A nanobody against a Bacillota helix-turn-helix protein

The site on this helix-turn-helix protein from Bacillota poses a mixed chemical problem. Hydrophobic side chains from helices and loops lie among threonines and basic residues, so a binder has to cover a greasy surface while accommodating the polar groups around it. Structures and binding effects here are all model predictions, not experimental findings.

Target sequence: MYTKRELTPFGVAVKKALIDRRMTQQELARRIGTSRQYLDLILFGQRAGTQYVTRIIKALDLRIEDNEKTA

Starting nanobody (VHH): QVQLVESGGGLVQAGGSLRLSCAASGSISKYILVGWYRQAPGKQRELVAAIIFYVNIIYADSVKGRFTLSRDNAKNTVYLQMNSLKPEDTAVYYCNVLSRRDYWGQGTQVTVSS

Structure prediction before any mutation:
Amino acid sequence: MYTKRELTPFGVAVKKALIDRRMTQQELARRIGTSRQYLDLILFGQRAGTQYVTRIIKALDLRIEDNEKTA
Amino acid sequence: QVQLVESGGGLVQAGGSLRLSCAASGSISKYILVGWYRQAPGKQRELVAAIIFYVNIIYADSVKGRFTLSRDNAKNTVYLQMNSLKPEDTAVYYCNVLSRRDYWGQGTQVTVSS
């Protein structure tokens, strides 16, 4: 069951967020209104998925972590 | 609070080029997505091009190979270079920054005549 595709940086962030939230990729696909397979294509950069990118970001509340706080 | 000001729109003949600019007046150092949307009369607003996480650049299929998104961090500005323009590219173009909130510019009109 191995694939030679690589996740894009966006795809890595999504996969990490799914693990953190204990959410499946299928459930995310359902929430944003697409199939698990199409979402997979987006995460591996095989489809741009421009219709869904913002929905994914908002559904998972993705954030840039390197901006840590000095506080 | 981030304020976005677009510029560079106008009237151009098919096959021509335009370069749109979006200058941010606030900090965008924490944005997840910055890019451009467009809305043609009678149509839904659609994403044209975006930078995600500062590195992942995506384009709508209809503009791939013709449009190039770039960024100048020193000027806090994003550019959309539009080449080989078609009448179908006629729309109001909006700059968008997604961070903790959605920020939108007021839009700049691009009209491509045949």

Numbering is sequential along each chain, with no antibody scheme applied. At the outset, the nanobody's CDR2 faces the target's Thr8 to Ala13, along with Thr50, Val53, Leu62 and Ile64. CDR1 and CDR3 meet the target's stretch from Ile57 to Ile64, while framework residues reach its Thr50 and Thr54. All mutations are in the nanobody, and each variant is compared with the parent sequence, meaning the best design so far.

1. For Asn56→Gln, the takeaway is that predicted binding holds steady. This CDR2 asparagine hydrogen-bonds to the target's Thr8 and to the backbone of its Phe10. Glutamine, one methylene longer, keeps those bonds and packs against Thr8 instead of Phe10. The exchange looks even, and the parent stays as it is.

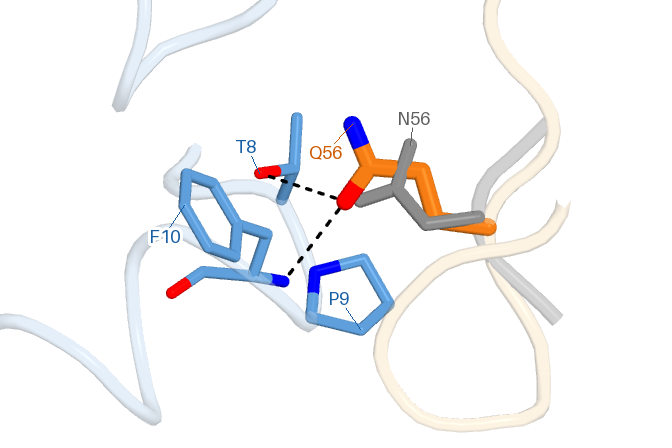
Asn56→Gln beside Thr8, Pro9 and Phe10, with the old side chain in gray, the new one in orange and target residues in blue. Each close-up shows one of several predicted models, with close polar atoms joined by dashes; some don't hold up in repeat predictions, and the text doesn't count them.

2. Phe53→Leu + Tyr54→Arg appears to improve modelled binding. In CDR2, Phe53 lies against the target's Ala13, Leu62 and Ile64, whereas the smaller leucine settles on its Phe10. Tyr54 has no stable contact, but arginine reaches the target's Ile64, presumably using its aliphatic stem. Either change could be responsible for the gain, and both enter the parent sequence.

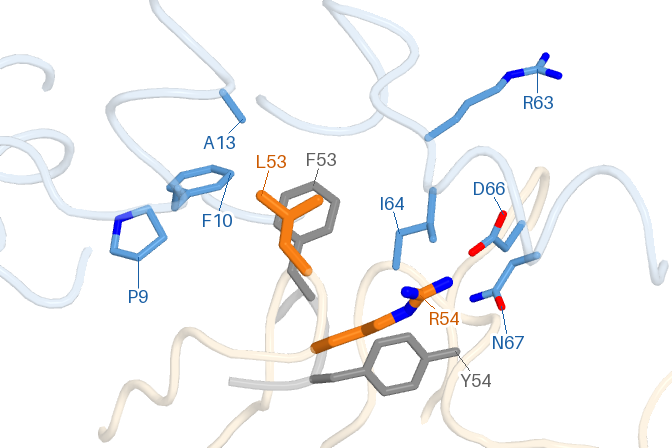
Phe53→Leu + Tyr54→Arg, with target residues including Phe10, Ala13 and Ile64.

3. With Leu53→Phe + Arg54→Lys, predicted engagement falls below the parent's. The restored ring leaves the target's Phe10 for Ala13, while lysine still lies against its Ile64. Nearby, the binder's Asn56 loses its hydrogen bond to the target's Phe10 backbone. The ring may be unsettling the loop, though the lysine could share the blame. Neither mutation is kept.

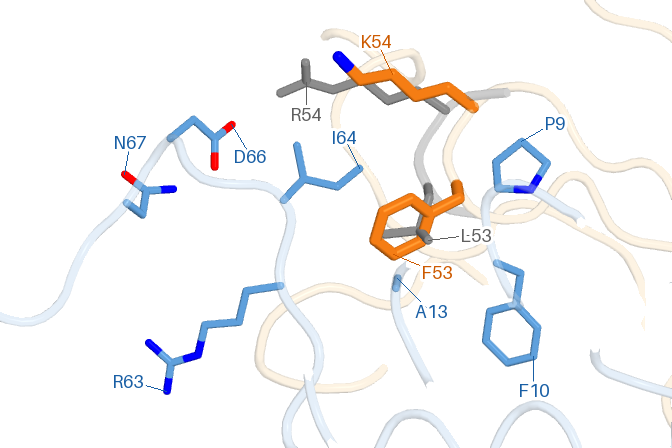
Leu53→Phe + Arg54→Lys, with target residues including Phe10, Ala13 and Ile64.

4. The consequence of Asn56→Gly is greatly weakened predicted binding. In the parent, the asparagine bonds to the target's Thr8 and Phe10 backbone and rests against Pro9 and Phe10. Glycine has no side chain to do this, and the variant cannot be placed reliably on the target. A lost polar anchor and a looser CDR2 are both plausible causes. Asparagine stays.

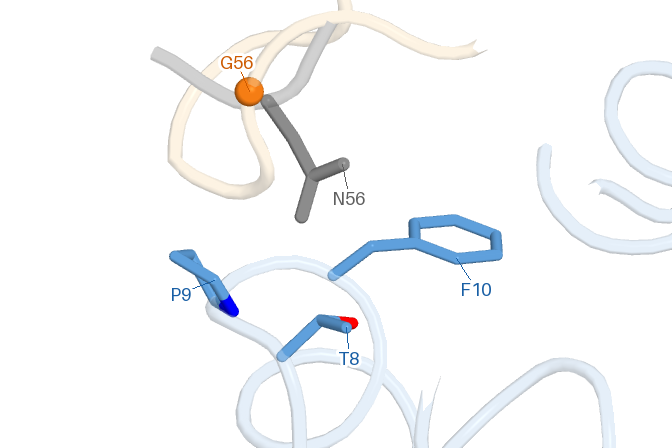
Asn56→Gly overlaid on the parent's pose, near the target's Thr8, Pro9 and Phe10.

5. For Ile32→Ala, the prediction is that binding improves. The CDR1 isoleucine contacts the target's Ile57, Leu62, Arg63 and Ile64, while alanine only grazes Ile57, Leu62 and Ile64. However, the binder's Leu53 now gains contact with Leu62 and Ile64. Trimming one side chain seems to let another seat better on the same hydrophobic patch. Ala32 is carried forward.

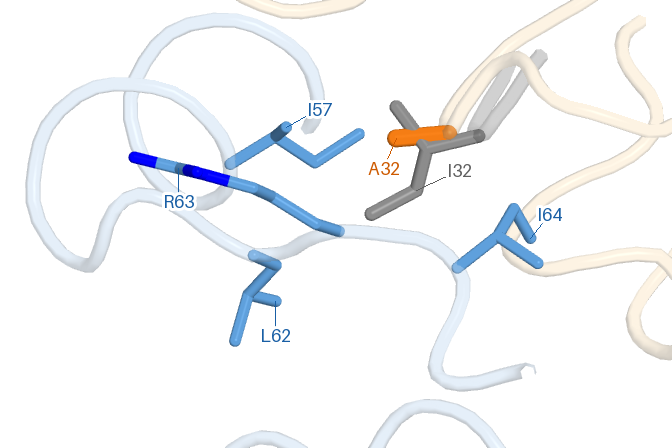
Ile32→Ala opposite the target's Ile57, Leu62, Arg63 and Ile64.

6. Leu33→Ser appears to impair modelled binding severely. This CDR1 leucine lies against the target's Ile57, and with serine the model finds no convincing arrangement of the complex. A short hydroxyl-bearing side chain is probably a poor partner for an exposed isoleucine, which offers it no side-chain hydrogen bond. The parent keeps leucine.

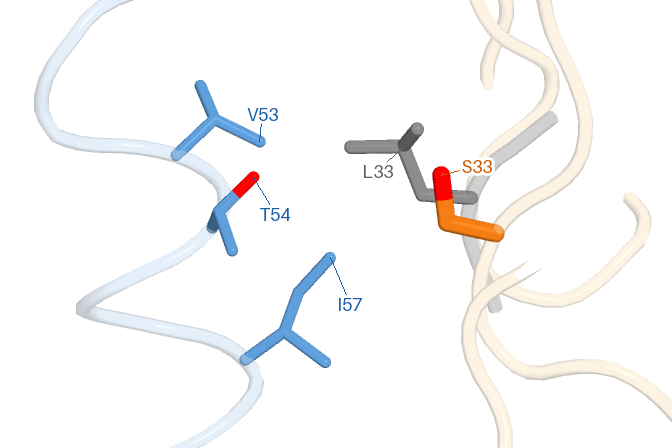
Leu33→Ser near the target's Val53, Thr54 and Ile57.

7. The predicted effect of Leu53→Val is a large drop in engagement. Leucine here meets the target's Leu62 and Ile64, but the variant has no dependable binding geometry, so new contacts cannot be assigned. Valine is also hydrophobic, yet it is shorter and branches next to the backbone, which suggests that reach and shape matter. It is not adopted.

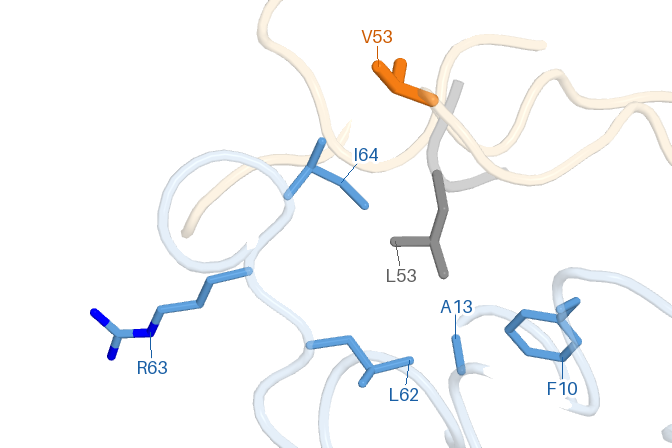
Leu53→Val among the target's Phe10, Ala13, Leu62, Arg63 and Ile64.

8. Asn56→Gln, now made alongside Ala32, Leu53 and Arg54, greatly strengthens predicted binding. In this parent, asparagine packs on the target's Phe10 and bonds to its backbone, but no longer bonds to Thr8. Glutamine keeps the backbone bond, recovers the bond to Thr8 and packs against that threonine, although the binder's Leu53 gives up the target's Leu62. The extra length, neutral in the first variant, seems to pay once the shorter amide stops reaching both partners. Gln56 joins the parent sequence.

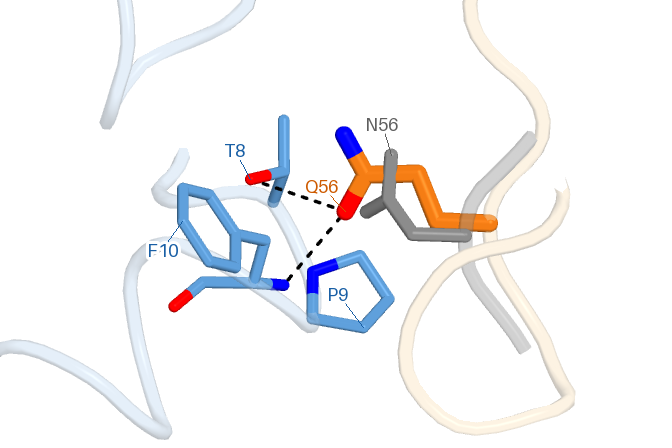
Asn56→Gln in the current parent, beside the target's Thr8, Pro9 and Phe10.

9. The takeaway for Gln56→Gly is that predicted binding deteriorates sharply. Removing the amide takes away the group that links the target's Thr8 and Phe10 backbone, and no trustworthy complex emerges. Glycine has now fared badly in place of either amide, which supports an anchoring role for this side chain. Glutamine remains.

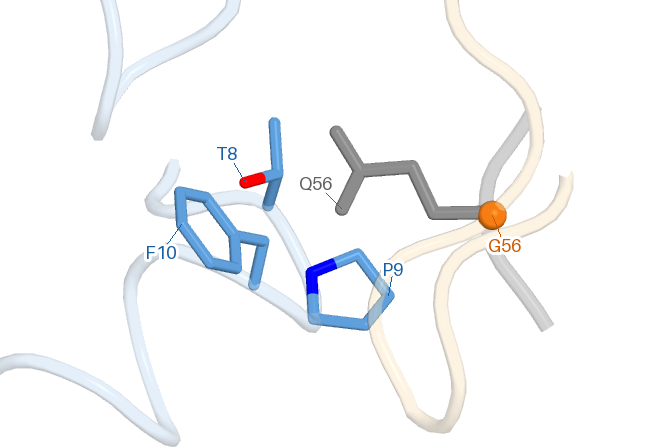
Gln56→Gly overlaid on the parent's pose, near the target's Thr8, Pro9 and Phe10.

10. Ile52→Leu appears to improve modelled binding. Both isomers sit in CDR2 against the target's Phe10 and Val53, so the contacts alone do not explain the gain. Moving the branch point one carbon outward may give a closer fit or an easier backbone conformation. Leu52 is carried forward.

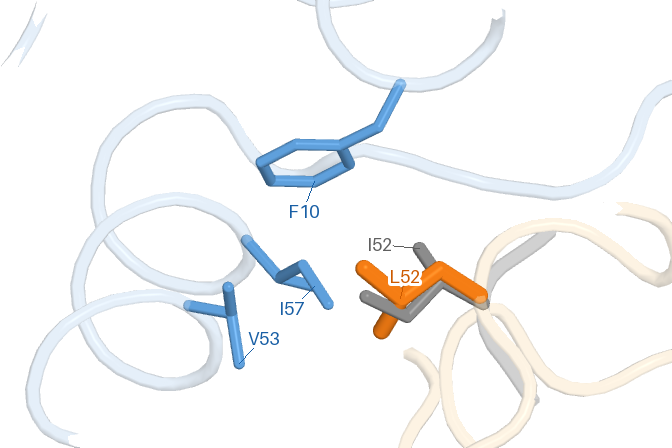
Ile52→Leu facing the target's Phe10, Val53 and Ile57.

11. With Leu98→Ser, predicted engagement is comparable to the parent's. The CDR3 leucine covers the target's Thr54, Ile57 and Lys58, whereas serine just brushes Thr54 and Lys58. The backbones of the binder's Ser99 and Arg100 pick up hydrogen bonds to Lys58, and Arg100 stops packing on the like-charged Arg63 of the target. These adjustments may offset the lost hydrophobic cover. With no net gain, leucine stays.

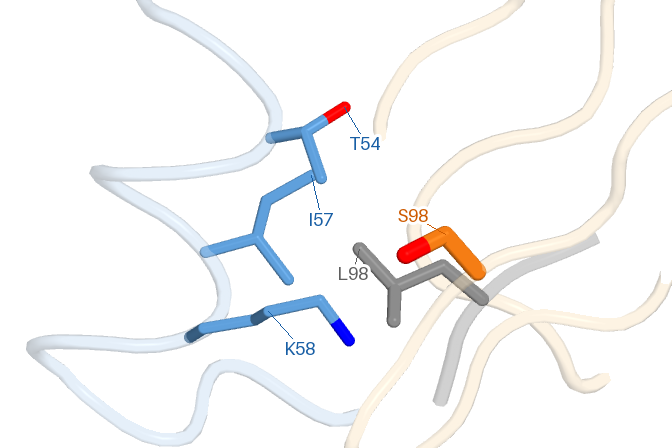
Leu98→Ser opposite the target's Thr54, Ile57 and Lys58.

12. The consequence of Ala32→Val is preserved binding in the model. Alanine by now rests on the target's Ile57, and valine adds its Leu62, but the binder's Leu52 loses contact with the target's Val53. As with isoleucine here, extra bulk in CDR1 seems to come at some expense to CDR2, though this time the trade is even. Ala32 is retained.

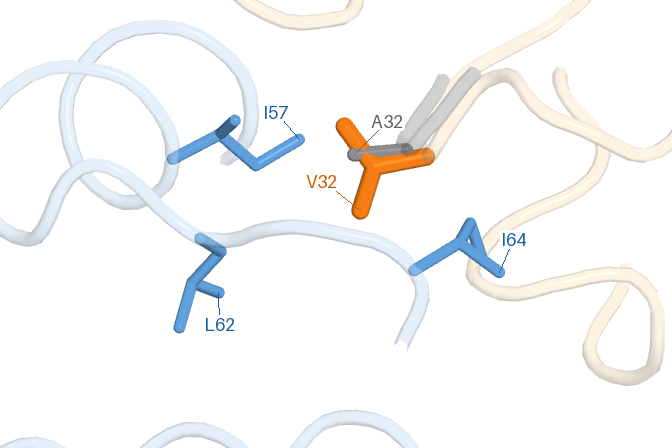
Ala32→Val beside the target's Ile57, Leu62 and Ile64.

13. For Tyr31→Val, the prediction is that binding deteriorates. Either residue at this CDR1 position only skims the target's Ile64, so direct contact explains little. Elsewhere, the binder's Leu98 loses the target's Thr54. Tyrosine may help shape the binding loops, but that is conjecture. The mutation is dropped.

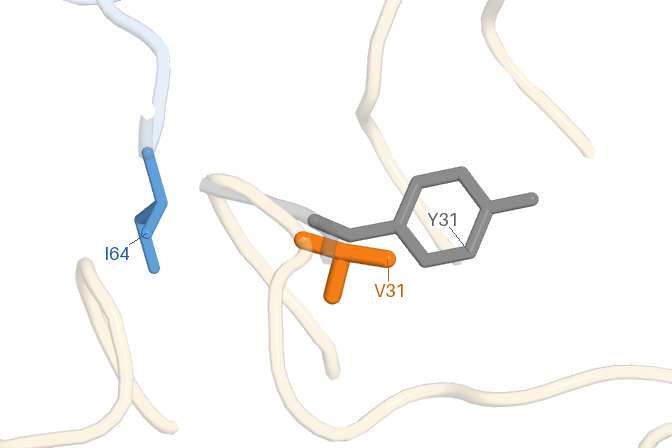
Tyr31→Val near the target's Ile64.

14. Asp102→Gln appears to leave modelled binding essentially unchanged. The CDR3 aspartate forms a salt bridge with the target's Lys58, and glutamine instead hydrogen-bonds to the lysine and lies along it. A neutral polar partner thus seems about as useful as a charged one, perhaps because water competes for this lysine. The parent keeps aspartate.

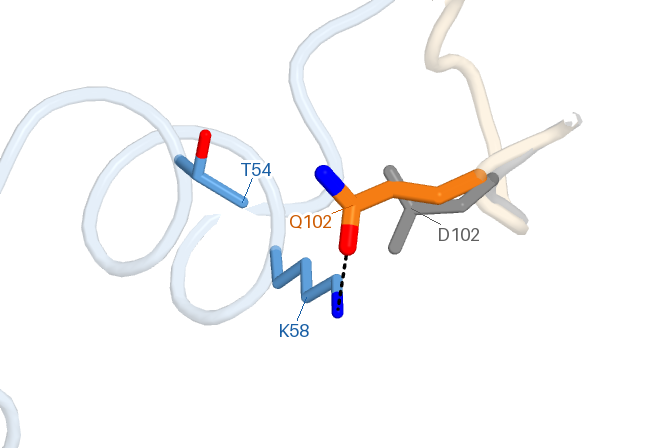
Asp102→Gln with the target's Thr54 and Lys58.

15. Under Leu53→Arg, predicted engagement falls far below the parent's. Leucine now spans the target's Phe10 and Ile64, and with arginine the model cannot settle on a binding mode. A long, charged side chain is probably costly to fit between these nonpolar residues, even though arginine is accommodated next door at binder position 54. It is not kept.

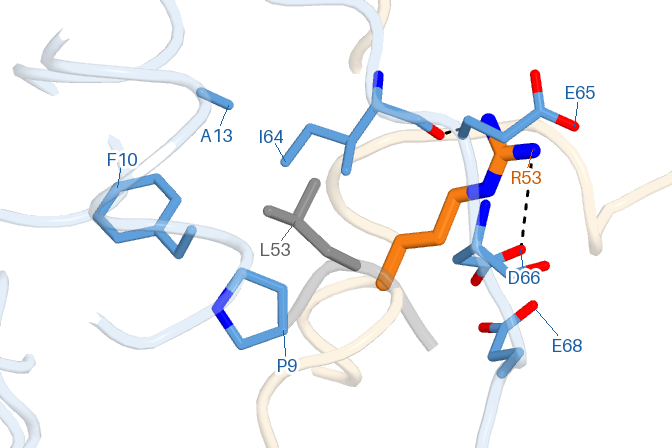
Leu53→Arg, with target residues including Phe10, Ala13, Ile64 and Asp66.

16. The consequence of Leu53→Gly is much weaker predicted binding. Glycine loses leucine's contact with the target's Phe10 and hardly reaches its Ile64. The nanobody also shifts on the target, and its Val55 comes away from the target's Pro9. Together with the valine and arginine results, this suggests that leucine helps seat the whole CDR2 loop. Leu53 stays.

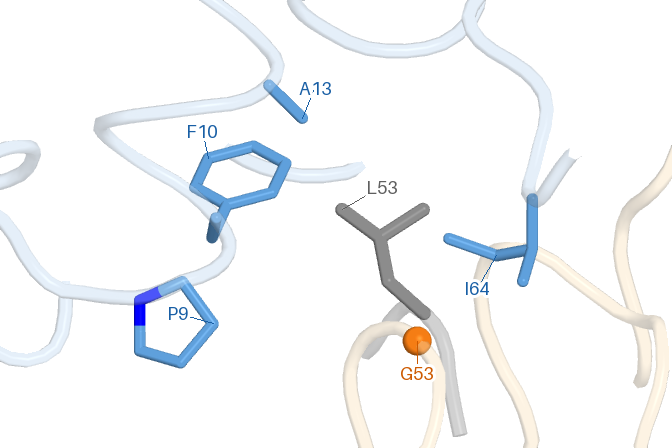
Leu53→Gly near the target's Pro9, Phe10, Ala13 and Ile64.

17. For Leu33→Ser, now in a parent carrying Leu52 and Gln56, predicted binding deteriorates again. Serine makes only glancing contact with the target's Ile57, which leucine covers, and the binder's framework-adjacent Ile58 in CDR2 loses the target's Thr50. The penalty is milder than before, possibly because the improved CDR2 holds the complex together. Leucine is retained.

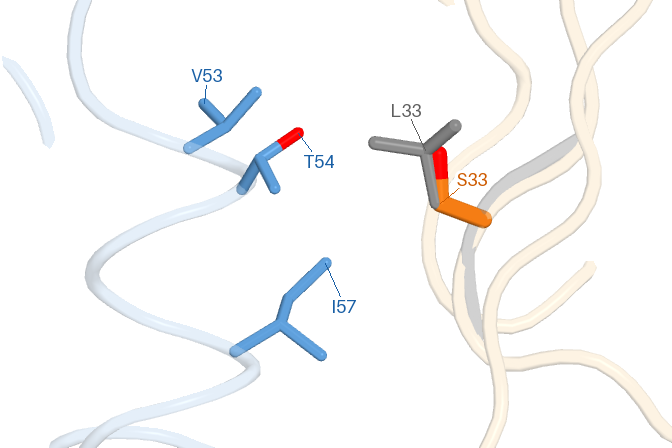
Leu33→Ser in the current parent, near the target's Val53, Thr54 and Ile57.

The best design overall is the variant from step 10, which carries Ile32→Ala + Ile52→Leu + Phe53→Leu + Tyr54→Arg + Asn56→Gln. Its interface is modelled with confidence, and its predicted binding is far better than that of the starting nanobody.

Final sequence: QVQLVESGGGLVQAGGSLRLSCAASGSISKYALVGWYRQAPGKQRELVAAILLRVQIIYADSVKGRFTLSRDNAKNTVYLQMNSLKPEDTAVYYCNVLSRRDYWGQGTQVTVSS

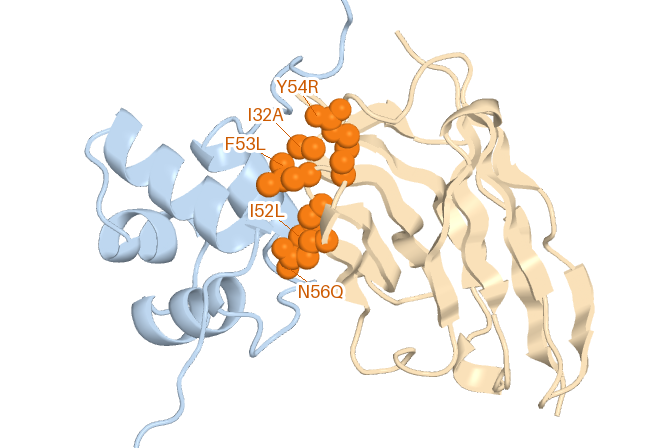
The whole final complex, with the target in pale blue, the nanobody in pale orange and the side chains that differ from the start as orange spheres.

For this target, the predictions favor well-fitted aliphatic side chains next to a polar anchor. The anchor is binder position 56, where an amide, preferably glutamine in the evolved loop, links the target's Thr8 and Phe10 backbone. Leucine is favored at binder position 52 against the target's Phe10 and Val53, at 53 between its Phe10 and Ile64, and at 33 against its Ile57. Binder position 32 suits a small residue, alanine or valine. Tyr31 is worth keeping, and so is Arg54, although its contribution is never isolated.

The binder's CDR3 looks more forgiving, accepting leucine or serine at 98 and either aspartate or glutamine at 102, opposite the target's Lys58. The binder's Tyr37, Leu47, Val55, Ile58 and Arg100 also make contacts, but their preferences are untested. The predictions argue against glycine at binder position 56, a shortened or charged side chain at 53, serine at 33, valine at 31 and the bulk of isoleucine at 32.